# Mutating a minibinder against a DUF559 protein

An arginine stands out in a loop of the target, beside a binding site otherwise built mostly from helices. The target is a DUF559 domain-containing protein from unclassified Planctomycetota, and its partner is a 64-residue minibinder. All structures and binding effects here are computed, and none is measured.

Target sequence: MIKLLEQYLGSINESIYNKKRPRAEGTELITSVIQTFAKENQFGFEREVFLGLTRKTNDYKGLIDIIIIKPDGTRYAIEIDSSNKKWSLEKLIHAHNIGYVPVWIRWHTKIKIEIPKHINLINLIKGK

Starting binder, the first lead: SESEEIASLLEELKKDLGPEEFDALMSQIGERSSDYAKFESIGPEERLIILLKIARIQREARNQ

Backbone model:
Amino acid sequence: MIKLLEQYLGSINESIYNKKRPRAEGTELITSVIQTFAKENQFGFEREVFLGLTRKTNDYKGLIDIIIIKPDGTRYAIEIDSSNKKWSLEKLIHAHNIGYVPVWIRWHTKIKIEIPKHINLINLIKGK
Amino acid sequence: SESEEIASLLEELKKDLGPEEFDALMSQIGERSSDYAKFESIGPEERLIILLKIARIQREARNQ
Repeated sequence: MIKLLEQYLGSINESIYNKKRPRAEGTELITSVIQTFAKENQFGFEREVFLGLTRKTNDYKGLIDIIIIKPDGTRYAIEIDSSNKKWSLEKLIHAHNIGYVPVWIRWHTKIKIEIPKHINLINLIKGK
Repeated sequence: SESEEIASLLEELKKDLGPEEFDALMSQIGERSSDYAKFESIGPEERLIILLKIARIQREARNQ
């Protein structure tokens, strides 16, 4: 699953780094490719899913960007970030602890924080 | 150019598929294209390139 998704995301490597486009459009384009990936493989696709983690500092519900569900019941929790958001990793660790396969999709800025061992990285950060 | 890249991708997929499979693929790409219409800065040719690259990736995965 993760390897094929990374290949799909390769199809937009040039598009997400086009200087003529807003950065927010890059994140939405990544999301749309993941939706296409789910459609082409008959996977479940859900957005902005609460998995039970509330941020202690402000009581905000932690929403996972994307959930992918394979026909065999395997569930993936995906966070897409253009920066080093520790909160995203906290949400992914929680997802892992309750049985999800955690995936972090990074683009734009370099990774400058430690990635927990169980989190699968899709690194779209490129020196072109 | 985008036109040249489209022609190259189409020729590659056409060579790998029979006429019926190719027609089905192009119909599917047409259906998926509307999912990308919301991107004001991405024109129809760039959308087609993205979807053709995805089709190639999926085909290669099925052949492995």

The binder meets the site with helix 2, helix 3 and the loop between them, which lies against that arginine, target Arg21.

## 1. Ser41Asp

Ser41Asp is predicted to be very harmful. In the current lead, loop residue Ser41 rests against target Arg21 and hydrogen-bonds to it and to target Glu25. The mutant has no reliable pose. Aspartate might suit the arginine, but repulsion from Glu25 plausibly outweighs that attraction.

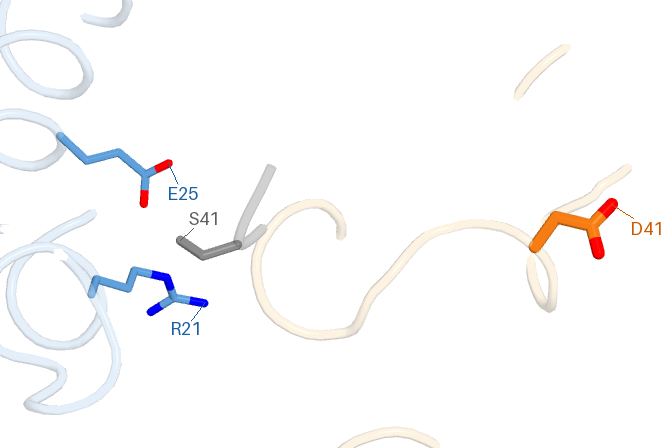
Ser41Asp laid onto the lead's pose, with the old side chain gray, the new one orange, and target Arg21 and Glu25 blue. Only one of the repeated predictions is pictured each time, with dashes for its possible hydrogen bonds; the text goes by what most predictions agree on, which may be fewer bonds.

## 2. Phe39Met and Ile42Met

With Phe39Met and Ile42Met, the mutant is predicted to bind far more weakly. In the binder's loop, Phe39 covers target Glu25, Glu28, Leu29 and Ser32, while Ile42 touches target Arg21 and Leu29. The mutant cannot be placed with confidence, perhaps because flexible methionines define the loop's shape less well.

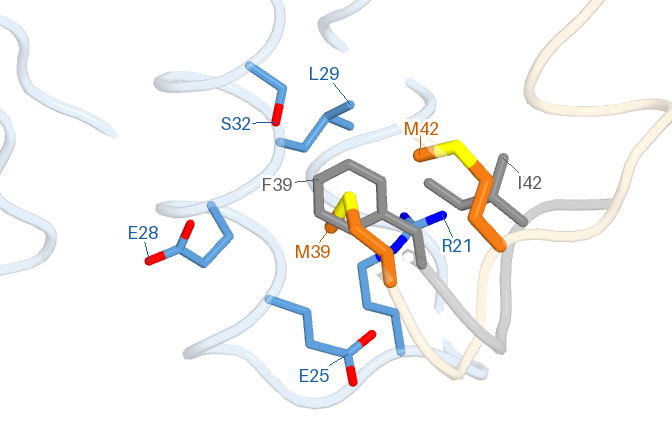
Phe39Met and Ile42Met near target Arg21, Glu25, Glu28, Leu29 and Ser32.

## 3. Tyr36Phe

Tyr36Phe is far inferior by the score. On helix 2, Tyr36 lies against target Leu29 and Ser32 and hydrogen-bonds to the Ser32 backbone and to target Thr36. Phenylalanine keeps Leu29 and reaches target Val33, but loses the polar links. The hydroxyl therefore seems to anchor the ring.

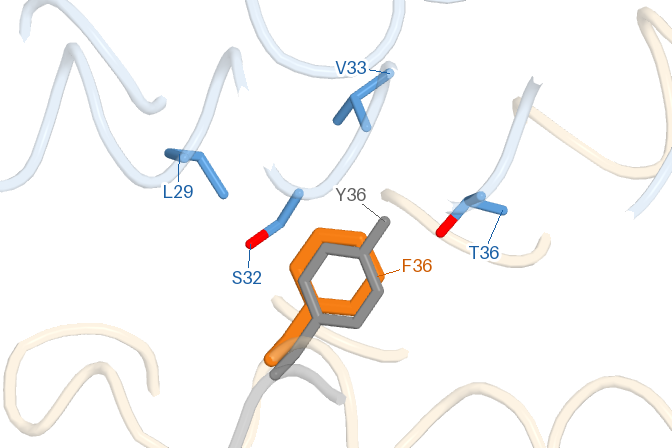
Tyr36Phe with target Leu29, Ser32, Val33 and Thr36.

## 4. Ile54Asn

Much weaker binding is predicted for Ile54Asn. Ile54, on helix 3, sits against target Tyr8 and Thr36, and with asparagine no convincing complex emerges. A polar amide probably pays to shed water here without finding good partners.

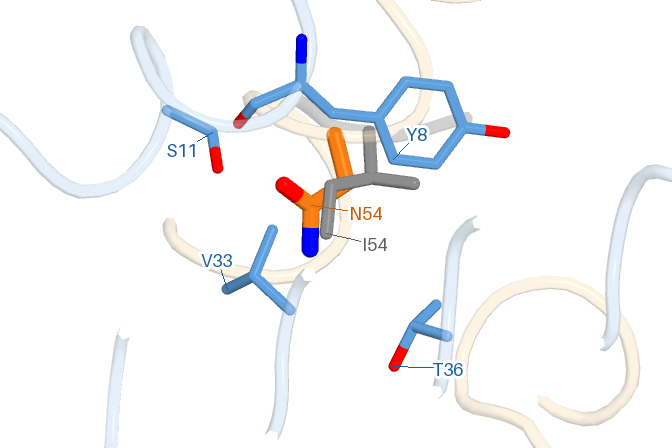
Ile54Asn overlaid on the lead's pose, with target Tyr8, Ser11, Val33 and Thr36.

## 5. Glu46Ile and Ile57Phe

Together, Glu46Ile and Ile57Phe are predicted to be strongly harmful. On helix 3, Glu46 forms a salt bridge with target Arg21 and a hydrogen bond with target Ser15, while Ile57 leans on target Gln7 and Tyr8. The mutant's placement is uncertain. Either the lost carboxylate or the bulky new ring could be responsible.

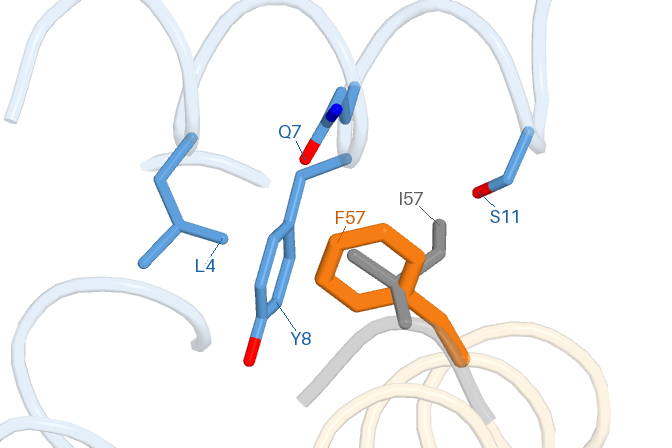
Ile57Phe beside target Leu4, Gln7, Tyr8 and Ser11.

## 6. Glu46Met and Ile50Ala

The mutant carrying Glu46Met and Ile50Ala is greatly inferior by the score. Methionine cannot reproduce the glutamate's bonds to target Ser15 and Arg21, and alanine shortens a helix 3 side chain that reaches target Ile12. No dependable pose remains, and the two effects cannot be separated.

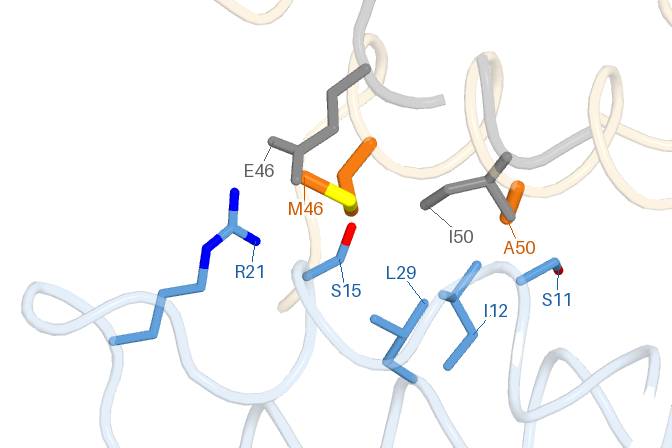
Glu46Met and Ile50Ala with target Ser11, Ile12, Ser15, Arg21 and Leu29.

## 7. Glu40Met and Glu46Asp

Combining Glu40Met with Glu46Asp is predicted to weaken binding sharply. Binder Glu40, in the loop, makes a backbone hydrogen bond to target Glu25, which methionine could in principle keep. Aspartate at 46 retains the charge but may fall short of target Ser15 and Arg21. Without a trustworthy pose or single mutants, this remains a guess.

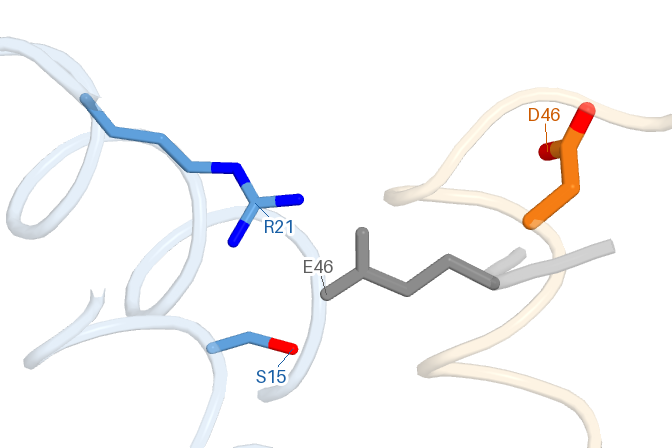
Glu46Asp superimposed on the lead's pose, with target Ser15 and Arg21.

## 8. Asp35Phe and Ile54Lys

Asp35Phe with Ile54Lys is predicted to do considerable harm. Phenylalanine removes the helix 2 charge that pairs with target Lys39, and lysine puts a charge where Ile54 meets target Tyr8 and Thr36. The binding mode is unresolved, although the result fits the earlier hint that position 54 prefers a nonpolar side chain.

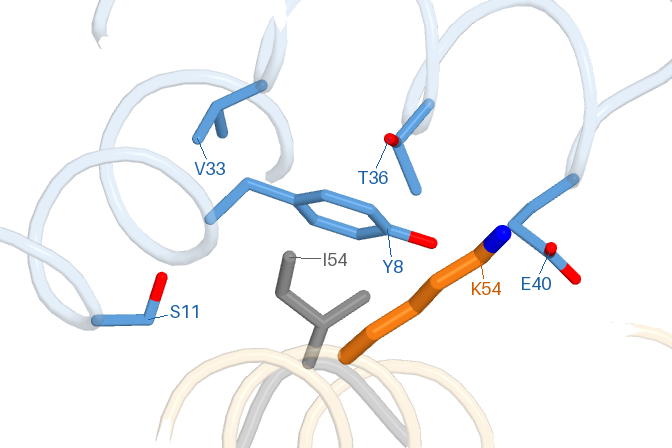
Ile54Lys laid onto the lead's pose, near target Tyr8, Ser11, Val33, Thr36 and Glu40.

## 9. Tyr36Gln

By the score, Tyr36Gln is far inferior to the current lead. Glutamine can form hydrogen bonds but lacks the ring that covers target Leu29 and Ser32, and the mutant finds no clear seat. Taken with Tyr36Phe, this suggests that both ring and hydroxyl matter.

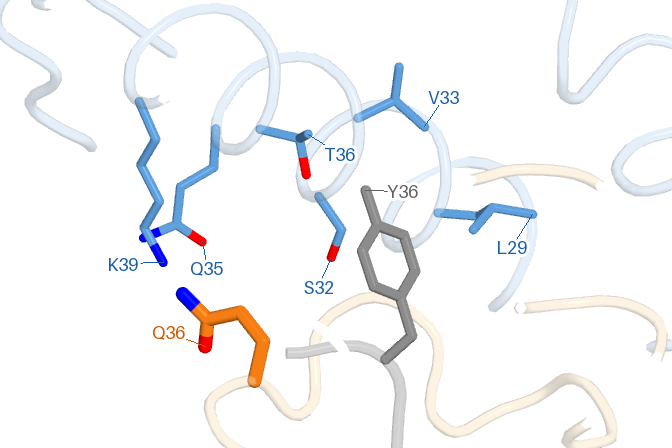
Tyr36Gln overlaid on the lead's pose, with target Leu29, Ser32, Val33, Gln35, Thr36 and Lys39.

## 10. Ile42Ser

The Ile42Ser mutant is predicted to bind much more weakly. Small, polar serine offers little to replace the isoleucine's packing against target Arg21 and Leu29, and the docking becomes unreliable. The binder's loop appears to need hydrophobic bulk here.

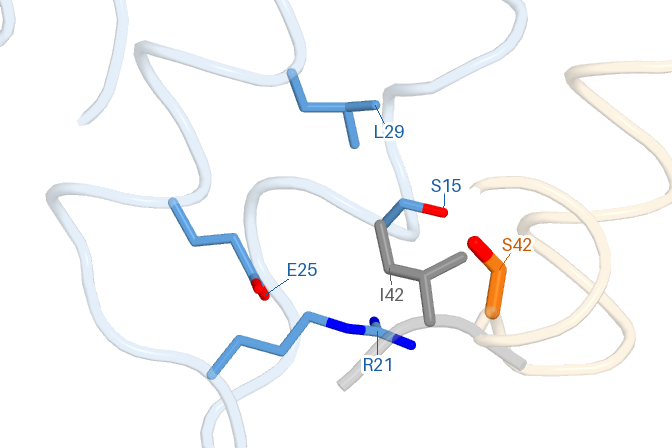
Ile42Ser placed on the lead's pose, with target Ser15, Arg21, Glu25 and Leu29.

## 11. Ser41Asp and Gln58Tyr

Ser41Asp paired with Gln58Tyr is predicted to be highly harmful. Gln58, on helix 3, touches target Tyr8 and hydrogen-bonds to it and to target Asn41, an arrangement that a larger tyrosine may not fit. The complex is poorly defined. Since Ser41Asp is already very damaging alone, this says little about position 58.

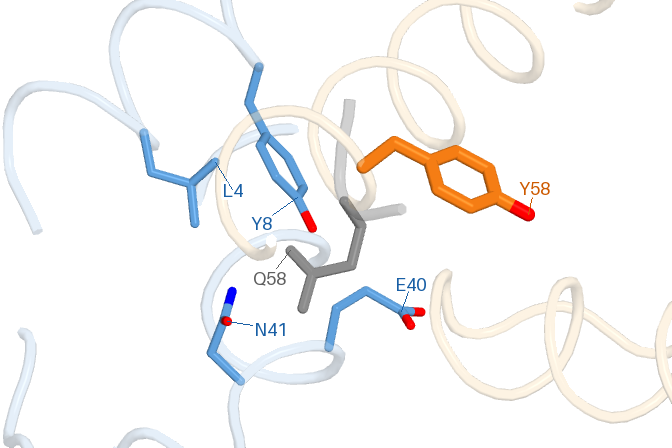
Gln58Tyr superimposed on the lead's pose, with target Leu4, Tyr8, Glu40 and Asn41.

## 12. Arg32His and Phe39His

With Arg32His and Phe39His, the mutant is predicted to bind more tightly and becomes the current lead. On helix 2, Arg32 touches target Lys39 and forms a salt bridge with target Glu40. His32 instead hydrogen-bonds to that glutamate and nestles against target Thr36, Lys39 and Glu40. In the loop, His39 gives up target Glu25, keeps Glu28, Leu29 and Ser32, and adds a hydrogen bond to Ser32.

Elsewhere, binder Ser41 gains a backbone hydrogen bond to target Glu25, Ile50 reaches target Leu29, and Ile54 reaches target Val33. Compact rings that both pack and hydrogen-bond seem to suit this partly polar helix, though neither histidine can be credited alone.

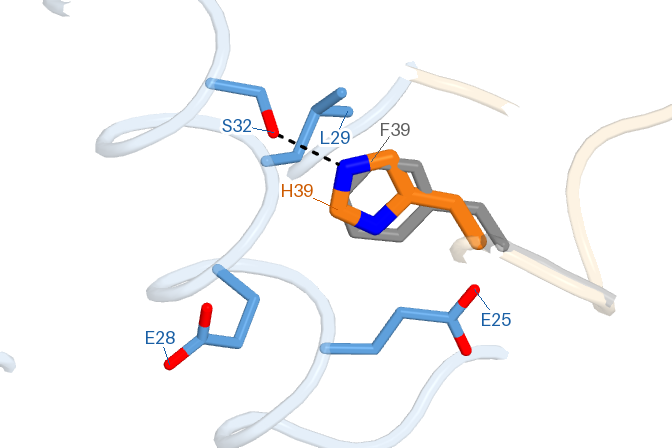
Phe39His with target Glu25, Glu28, Leu29 and Ser32.

## 13. Lys38Met and Ile54Ala

Adding Lys38Met and Ile54Ala gives a mutant far inferior by the score. Methionine removes a loop charge near target Arg47, which should ease repulsion, but alanine strips away most of the side chain touching target Tyr8, Val33 and Thr36. No credible pose results. Lost packing is the likelier cause, given the other mutations at 54.

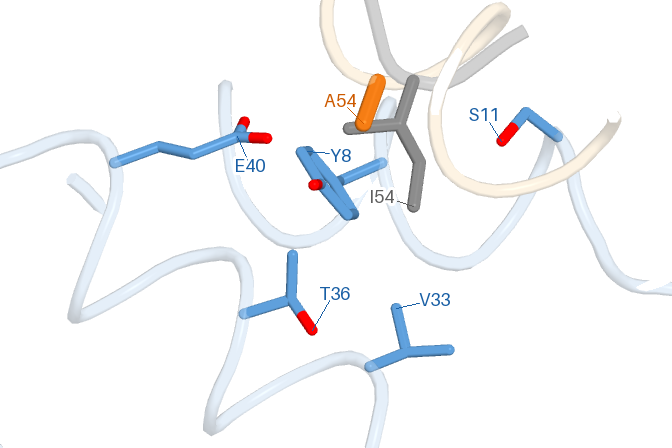
Ile54Ala near target Tyr8, Ser11, Val33, Thr36 and Glu40.

## 14. Gln28Arg

Gln28Arg is predicted to be helpful, and it joins both histidines in the current lead. On helix 2, the glutamine's hydrogen bond to target Glu40 becomes a salt bridge, while binder Ser41 loses its backbone bond to target Glu25. The gain plausibly comes from restoring the charge pairing that Arg32 supplied.

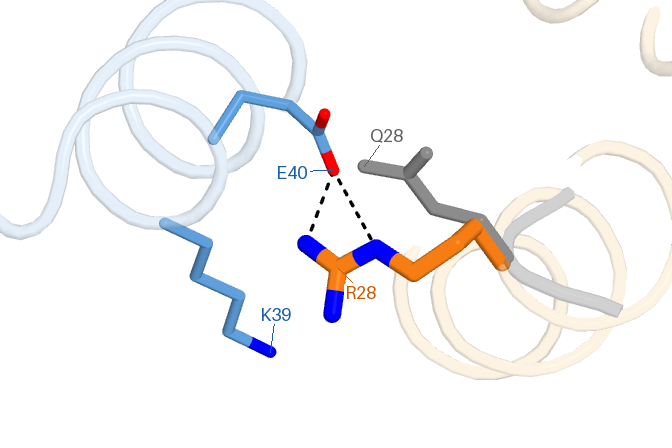
Gln28Arg beside target Lys39 and Glu40.

## 15. Asp35Ile and Ile57Val

Asp35Ile with Ile57Val is predicted to be harmless but no real help, so the current lead stays. Ile35 trades the salt bridge with target Lys39 for packing against target Ser32 and Gln35, and Val57 still touches target Gln7 and Tyr8.

Binder Lys38 gains a salt bridge to target Glu28, and binder Ile50 and Lys53 reach target Ser15 and Ile12, respectively. Meanwhile, Ile54 loses target Thr36 and Gln58 loses target Glu40. These shifts may roughly cancel.

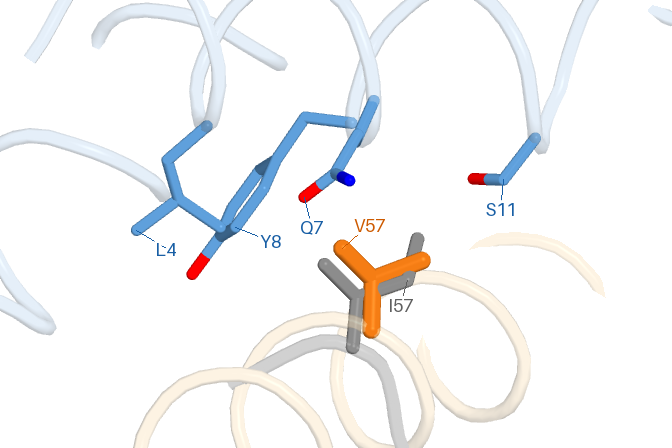
Ile57Val with target Leu4, Gln7, Tyr8 and Ser11.

## 16. Ser8Glu and Tyr36Phe

Weaker binding is predicted for Ser8Glu with Tyr36Phe, and neither is kept. Binder position 8, on helix 1, makes no lasting target contact with either side chain. Phe36 lies against target Leu29, Ser32 and Val33 but lacks the tyrosine's hydrogen bonds, and binder Ile54 loses target Val33. The missing hydroxyl is again the probable cause.

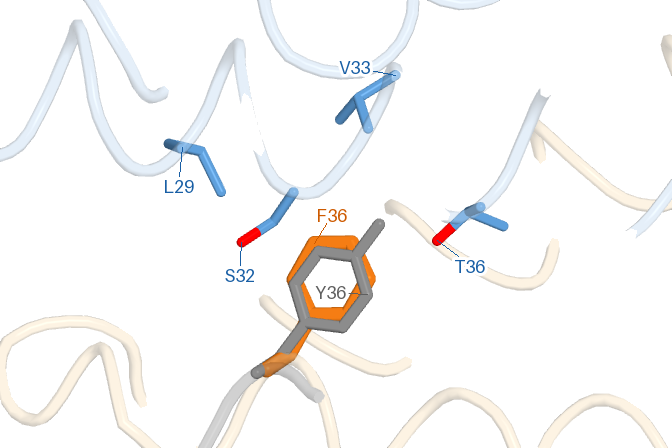
Tyr36Phe beside target Leu29, Ser32, Val33 and Thr36.

## The final design and what the target favors

The best design is mutant 14, which carries Gln28Arg, Arg32His and Phe39His and is far superior to the start by the score.

Final sequence: SESEEIASLLEELKKDLGPEEFDALMSRIGEHSSDYAKHESIGPEERLIILLKIARIQREARNQ

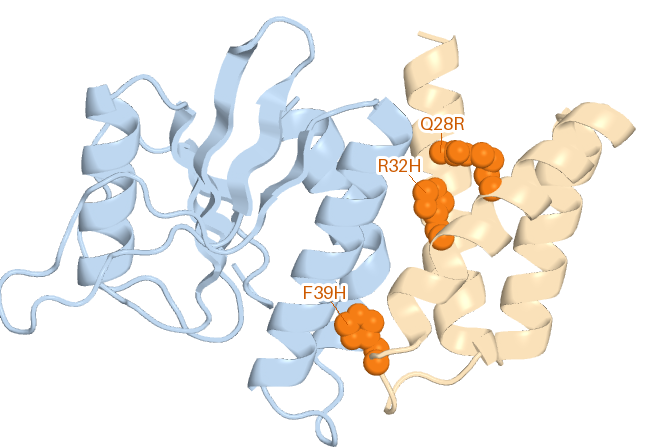
The final complex, with the target pale blue, the binder pale orange and the side chains that differ from the start as orange spheres.

The predictions favor a hydrophobic center, with binder Ile42, Ile50 and Ile54 covering target Tyr8, Ile12, Leu29 and Val33. Along target Ser32, Thr36 and Glu40, they favor rings that also hydrogen-bond: tyrosine at binder position 36 and histidines, tested only together, at 32 and 39. At the edges, they favor binder Arg28 opposite target Glu40, and binder Ser41 and probably Glu46 around target Arg21.

Binder positions 35 and 57 appear more tolerant, accepting isoleucine and valine as a pair. The predictions argue against aspartate at 41, near target Glu25, against small or polar replacements at 42 and 54, and against removing either the ring or the hydroxyl of Tyr36.